# Side-chain swaps in a minibinder against ThsB

A loop phenylalanine stands out at this site on the Thoeris protein ThsB, a TIR-like domain protein from Gammaproteobacteria. A 90-residue minibinder lays its β-sheet over that loop and a neighboring strand and helix. Every structure and binding effect here comes from computation, and none is measured.

Target sequence: MNIFVSYTTRDDNVDKTLLESISEIVSLYGHCYIDLLHNTEKDKQRHVEFMLSQANLLILIASNSIFTSKWVQWELSEAKRCCIPIIIVDAKSDMSNILKNLKSILTSNSYLSS

Starting binder: MSKYLLLFKNYGLLITFQEIDDEKYQVSYFSNDKGGKVSTGTYSKSKAEKVKNEVEKDIKNPDEDLPTKEFKSKKEFDKKFEKIEKILKE

The two are predicted to dock like this:
Amino acid sequence: MNIFVSYTTRDDNVDKTLLESISEIVSLYGHCYIDLLHNTEKDKQRHVEFMLSQANLLILIASNSIFTSKWVQWELSEAKRCCIPIIIVDAKSDMSNILKNLKSILTSNSYLSS
Amino acid sequence: MSKYLLLFKNYGLLITFQEIDDEKYQVSYFSNDKGGKVSTGTYSKSKAEKVKNEVEKDIKNPDEDLPTKEFKSKKEFDKKFEKIEKILKE
């Protein structure tokens, strides 16, 4: 199962440290793609497009700035068009609570990918 | 599985609808304006469809791209959000 993680780093609490911890948790459920961590291509947009087209699940790290991120909005639009299930993880709090929310939602929604 | 997205940009609301089975939907929303809350619940298909219809009233093409609504004021947004929550509580 391929899992695409959508996020913006415009909020200070969504940083590389958080994304690395998210990757560890998500990797227990499938192949995790987080652009900041896993994209080494020069043409980043084309690689993201490909990885999203292969995804079975999109996880949105919902921080305040997602509403002003054209990148996040494009990813959500593409997931809808491709019928990829979307899970929203509340990311407005500290890292410990975000990771707790992520674990909870992944446990609750595991059958949605079948 | 039915999947549906709406984004209300001015006052920060994202809402999704996810079919679980023939009788139940997961309805999730995230708002930065309403005290920074995510709410996720499981509802009957009938109730989820009622919320979906309420959200879609002013949106011309809910299936094409990320459907969005821009509200003229916070008061207009609050009315819509209260209506959605009322339906979910019924």

At the start, binder L7, L14, F30 and N32 surround the phenylalanine, target F67. Binder L5 rests against target L76, K80 and I86, while a binder loop carrying D65 and L66 meets the target helix. Each variant is compared with the working design, the best so far, and all swaps are in the binder.

## F8→V

F8→V leaves predicted affinity about level and is not kept. Both side chains only graze target F67 from the first strand, so the ring seems to add little.

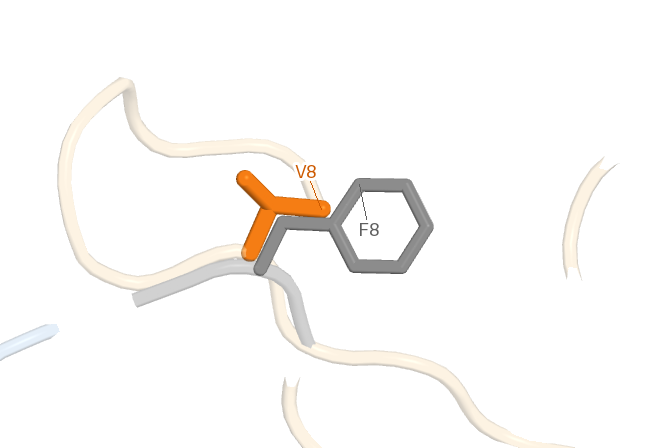
F8→V, with the old side chain gray and the new one orange; target residues, blue in other close-ups, are too distant to appear. Dashes in these pictures mark polar contacts in a single prediction; the text follows the consensus of the predictions, so the two can differ.

## F30→E + N32→I

Predicted affinity falls sharply with F30→E + N32→I. Binder F30 nestles among target A62, S63, I66, F67 and K92, and binder N32 hydrogen-bonds to the target N64 backbone. The variant has no reliable pose. Burying a charge and removing a hydrogen-bonding amide could each be responsible.

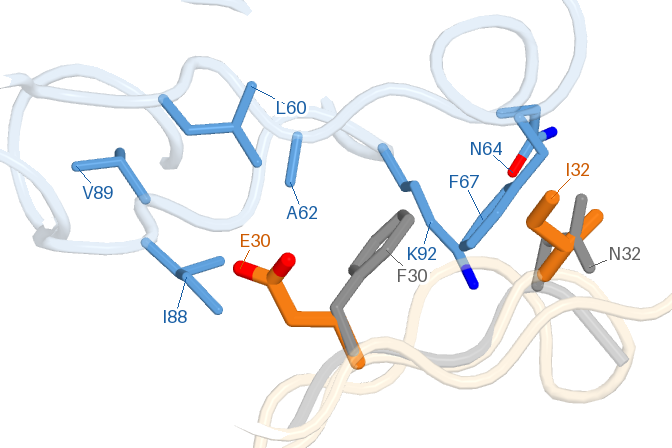
F30→E + N32→I laid onto the working design's pose, near target A62, N64, F67, I88 and K92.

## G12→Q

G12→Q scores far below the working design. The glycine lies at the edge of target F67, and with glutamine the binder cannot be placed confidently. There may be no room for a side chain, or the backbone may need glycine's flexibility.

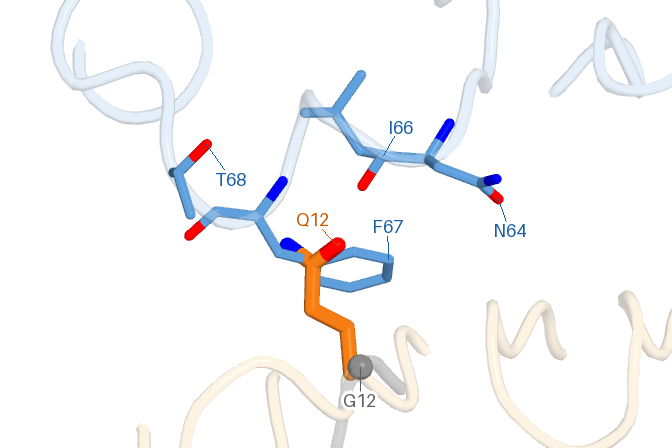
G12→Q overlaid on the working design's pose, with target N64, I66, F67 and T68.

## L7→K

L7→K is predicted to weaken binding greatly. Leucine lies against target F67 and Q73, whereas the lysine variant finds no dependable pose. A charged tip probably suits this hydrophobic contact poorly.

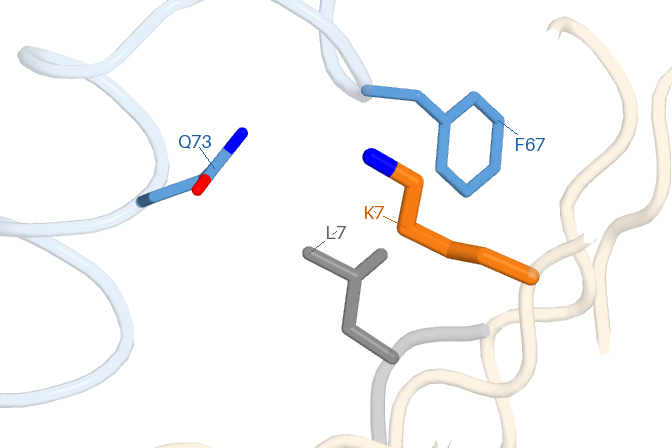
L7→K in the working design's pose, beside target F67 and Q73.

## Q18→Y

The prediction hardly moves with Q18→Y. Tyrosine retains glutamine's contact with target L112 and adds target P85, while binder D65 gains target S77 and R81. The extra contacts bring no clear benefit, and glutamine stays.

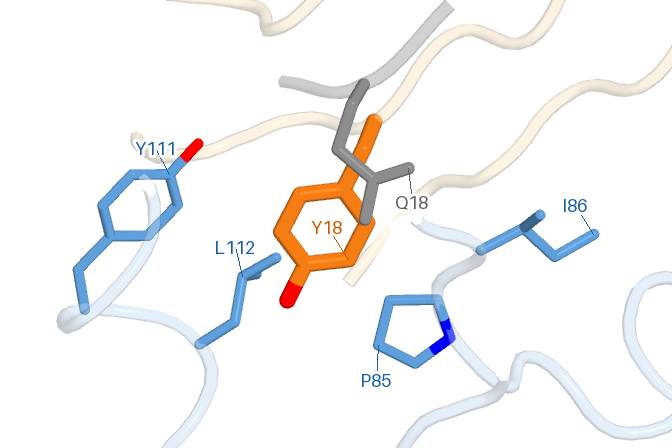
Q18→Y with target P85, I86, Y111 and L112.

## Q18→I + G36→D

Q18→I + G36→D comes out about even and is set aside. Isoleucine gives up target L112 and only brushes target I86 and I87. Aspartate, like glycine, remains at the fringe of target D90 and K92. Both positions appear tolerant.

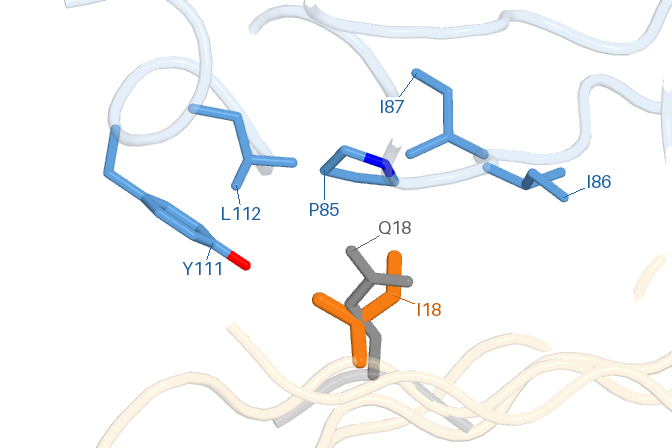
Q18→I with target P85, I86, I87, Y111 and L112.

## K3→I + G12→P

K3→I + G12→P comes out far behind in the prediction. Binder K3 touches target C83, I84 and P85 and hydrogen-bonds to the C83 backbone; the variant's placement is uncertain. The glutamine result makes losing G12 a plausible cause, though this pair does not separate the swaps.

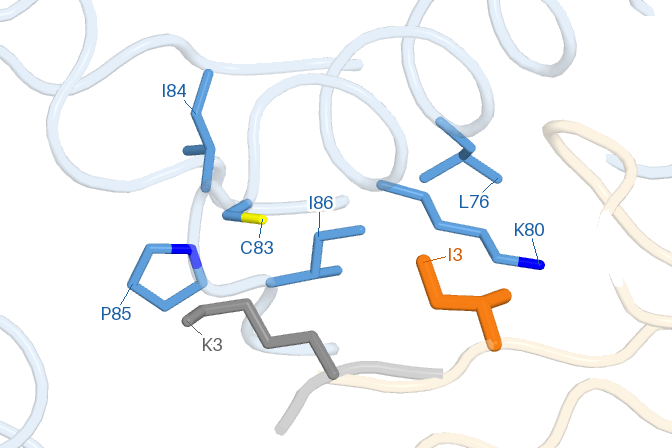
K3→I laid onto the working design's pose, near target L76, K80, C83, I84 and P85.

## P62→Q + P67→W

With P62→Q + P67→W, predicted affinity falls steeply. Binder P62 has no lasting target contact, binder P67 only skims target K80, and no trustworthy pose emerges. Contacts do not explain the loss; the rigid prolines may shape the loop that meets the target helix.

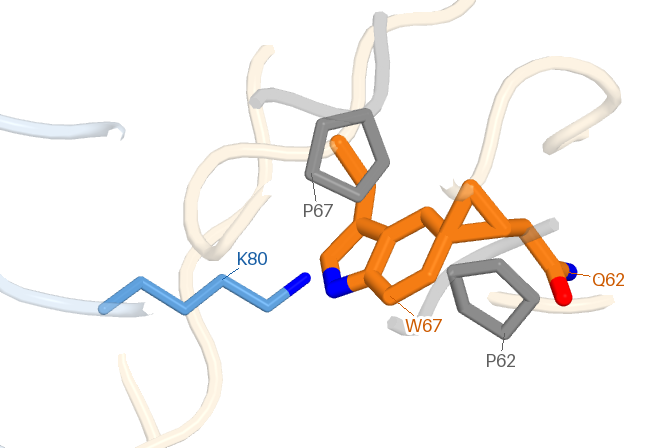
P62→Q + P67→W overlaid on the working design's pose, with target K80.

## F30→H + S31→D

F30→H + S31→D scores far below the working design, which is still the starting binder. Binder S31 makes no steady contact, and the variant cannot be docked with confidence. Histidine may be too polar for the pocket beside target F67, although aspartate could also unsettle the binder's strand.

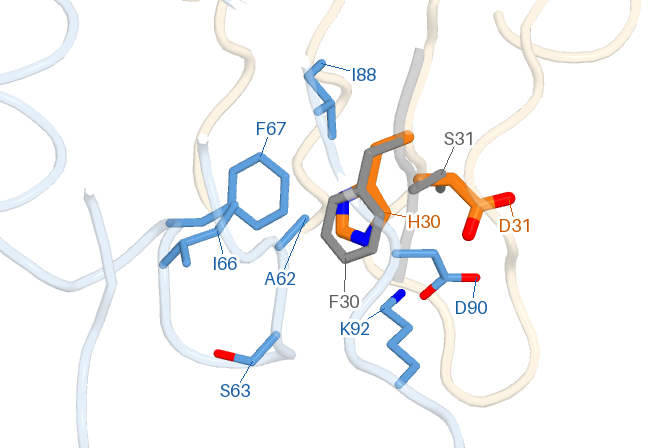
F30→H + S31→D with target A62, S63, I66, F67 and K92.

## T16→I

Predicted affinity rises with T16→I, which joins the working design. Threonine scarcely reaches target I88, whereas isoleucine presses against target I86 and I88. Binder Q18 also gains a hydrogen bond to the target I86 backbone, though binder K3 loses target I84 and P85, and binder L14 loses target I88. Isoleucine keeps the β-branching that suits a strand while replacing a hydroxyl with hydrocarbon, likely a better match for this nonpolar patch.

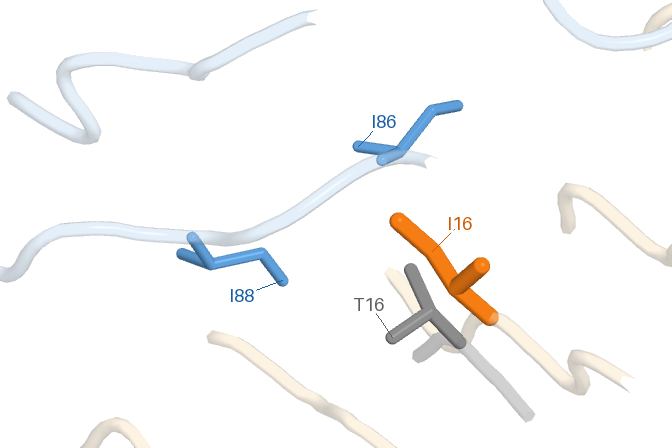
T16→I with target I86 and I88.

## L66→S

L66→S is predicted to weaken binding. Leucine leans on target Q73, but serine merely brushes target S77, and the backbone hydrogen bonds from binder E64 and D65 to target K80 disappear. The larger side chain probably holds this loop in place.

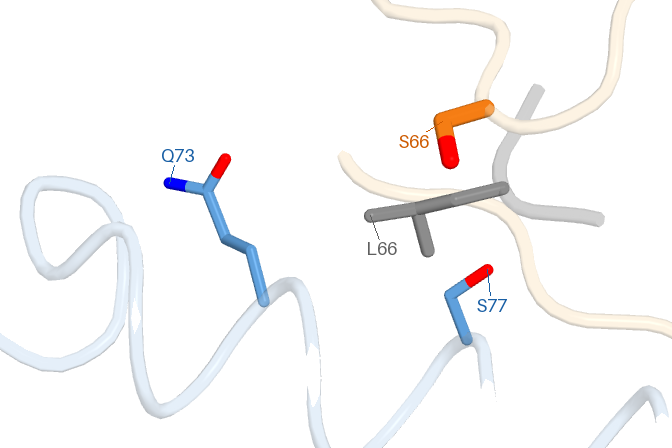
L66→S with target Q73 and S77.

## L7→K + F30→Y

L7→K + F30→Y lands far behind in the prediction. Lysine trades packing against target F67 and Q73 for a hydrogen bond to the F67 backbone. Tyrosine keeps most of phenylalanine's contacts and bonds to the target S63 backbone, while binder D65 loses its bond to target K80. Since L7→K fares badly alone, it may account for the drop, leaving tyrosine's own effect unknown.

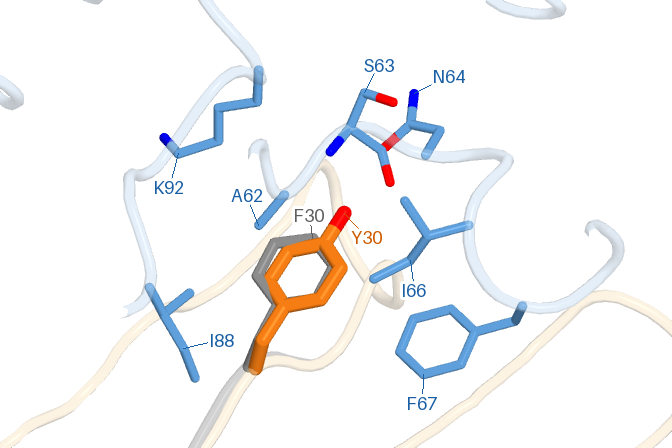
F30→Y among target A62, S63, I66, F67, I88 and K92.

## S28→Q + F30→L

S28→Q + F30→L roughly ties with the working design and is not adopted. Serine barely reaches target I88, while glutamine hydrogen-bonds to the backbone of target I86 and I88. Leucine touches target F67 and I88 but gives up the ring's other contacts. A gain at one position may offset a loss at the other.

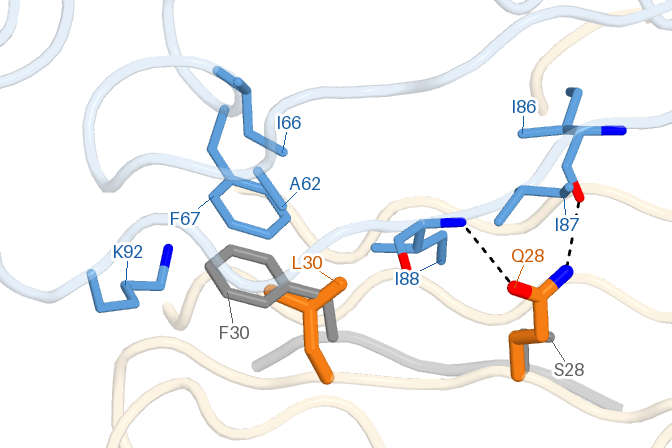
S28→Q + F30→L with target A62, I66, F67, I86 and I88.

## G36→R

G36→R makes little difference to predicted affinity, so glycine stays. Where glycine only skirts target D90 and K92, backbone hydrogen bonds now link binder R36, S31 and D33 to target K92. Such bonds may gain little over bonds to water.

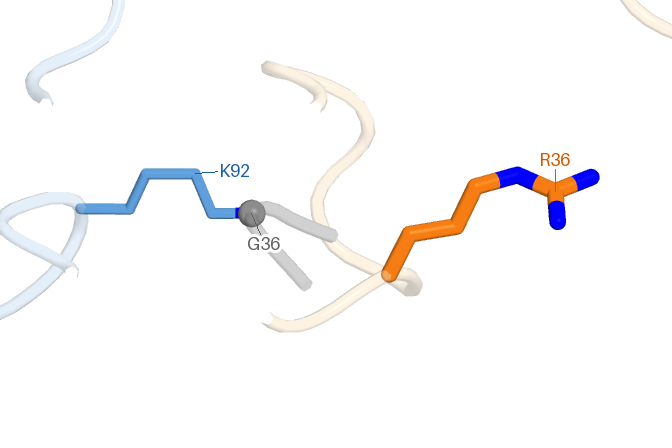
G36→R beside target K92, with the earlier binder laid onto the new pose.

## L13→F + E19→H

L13→F + E19→H comes out ahead in the prediction and becomes the working design. Position 13 only grazes target F67 before and after, and histidine just reaches target Y111, where glutamate has no steady contact. Binder N32 gains a hydrogen bond to target K92, and binder L14 loses target L76. These small changes do not clearly explain the gain, and neither swap can take the credit.

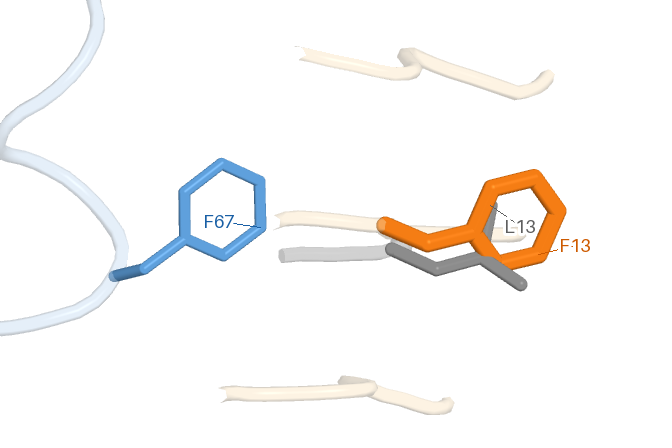
L13→F beside target F67.

## I16→W + Y29→I

Predicted affinity falls a long way with I16→W + Y29→I. Binder I16 fits against target I86 and I88, binder Y29 hardly meets target I88, and the variant yields no convincing pose. Tryptophan may be too bulky, or losing tyrosine may disturb the binder's fold.

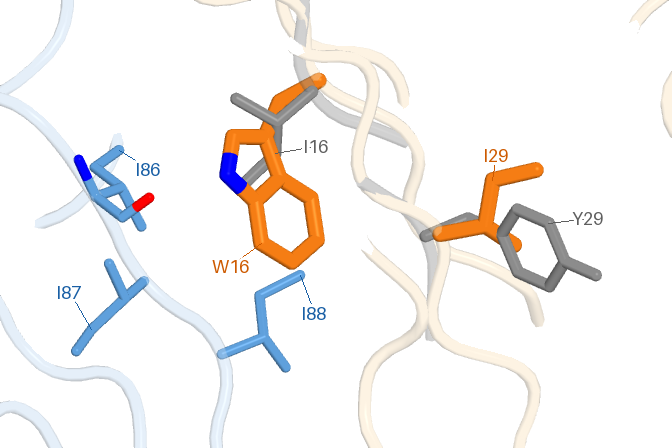
I16→W + Y29→I laid onto the working design's pose, with target I86, I87 and I88.

## K3→I + F13→L

K3→I + F13→L is predicted to strengthen binding greatly, and both swaps are kept. In the working design, lysine only brushes target K80; isoleucine settles against target L76 and K80. The restored L13 stays peripheral to target F67. The pose shifts, bringing binder M1 onto target K80 and I86 and binder L5 onto target F67, while binder N32 loses its bonds to target K92.

Replacing a positive charge near target K80 with nonpolar packing is a plausible explanation, though the swaps are not isolated. The result also points to proline as the likelier problem in K3→I + G12→P, albeit in a different background.

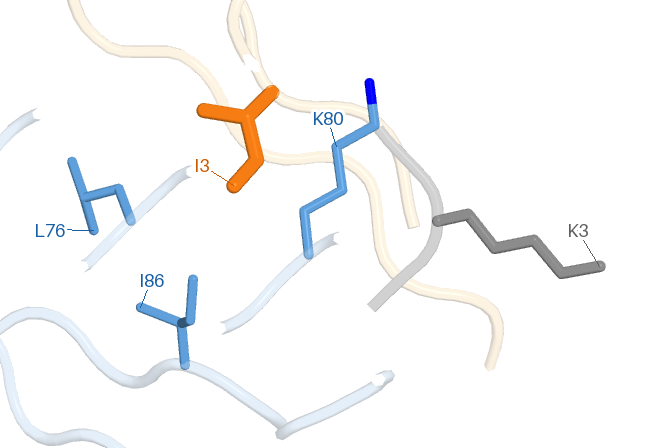
K3→I with target L76, K80 and I86, the earlier binder laid onto the new pose.

## K3→I + T16→I + E19→H

The best design overall carries K3→I + T16→I + E19→H. It scores far above the starting binder, and its interface is predicted with confidence.

Final binder: MSIYLLLFKNYGLLIIFQHIDDEKYQVSYFSNDKGGKVSTGTYSKSKAEKVKNEVEKDIKNPDEDLPTKEFKSKKEFDKKFEKIEKILKE

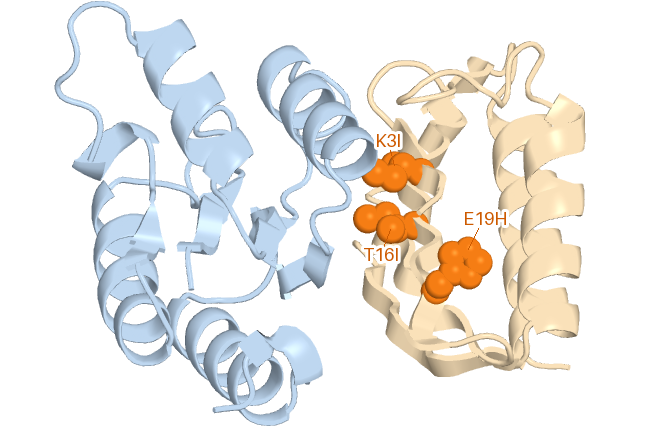
The final complex, with the target pale blue, the binder pale orange and side chains that differ from the start as orange spheres.

## What this target wants from a binder

The predictions favor a hydrophobic sheet face around target F67, built from binder L5, L7, L14 and F30, with binder N32 bonding to the target N64 backbone. Leucine at binder position 30 breaks even when paired with Q28. Along the target strand, they favor isoleucine at binder position 16 against target I86 and I88. At the target helix, the best design sets binder I3 against target L76 and K80, and binder L66 against target Q73.

The predictions disfavor lysine at binder position 7, serine at 66 and replacing G12. Charged or strongly polar residues at 30, tryptophan at 16 and loss of the loop prolines also look risky, though each is seen only in paired swaps. Binder positions 8, 18 and 36 tolerate the changes tried, and added contacts there bring little. Snug nonpolar packing on an undisturbed backbone is what the predictions most consistently favor.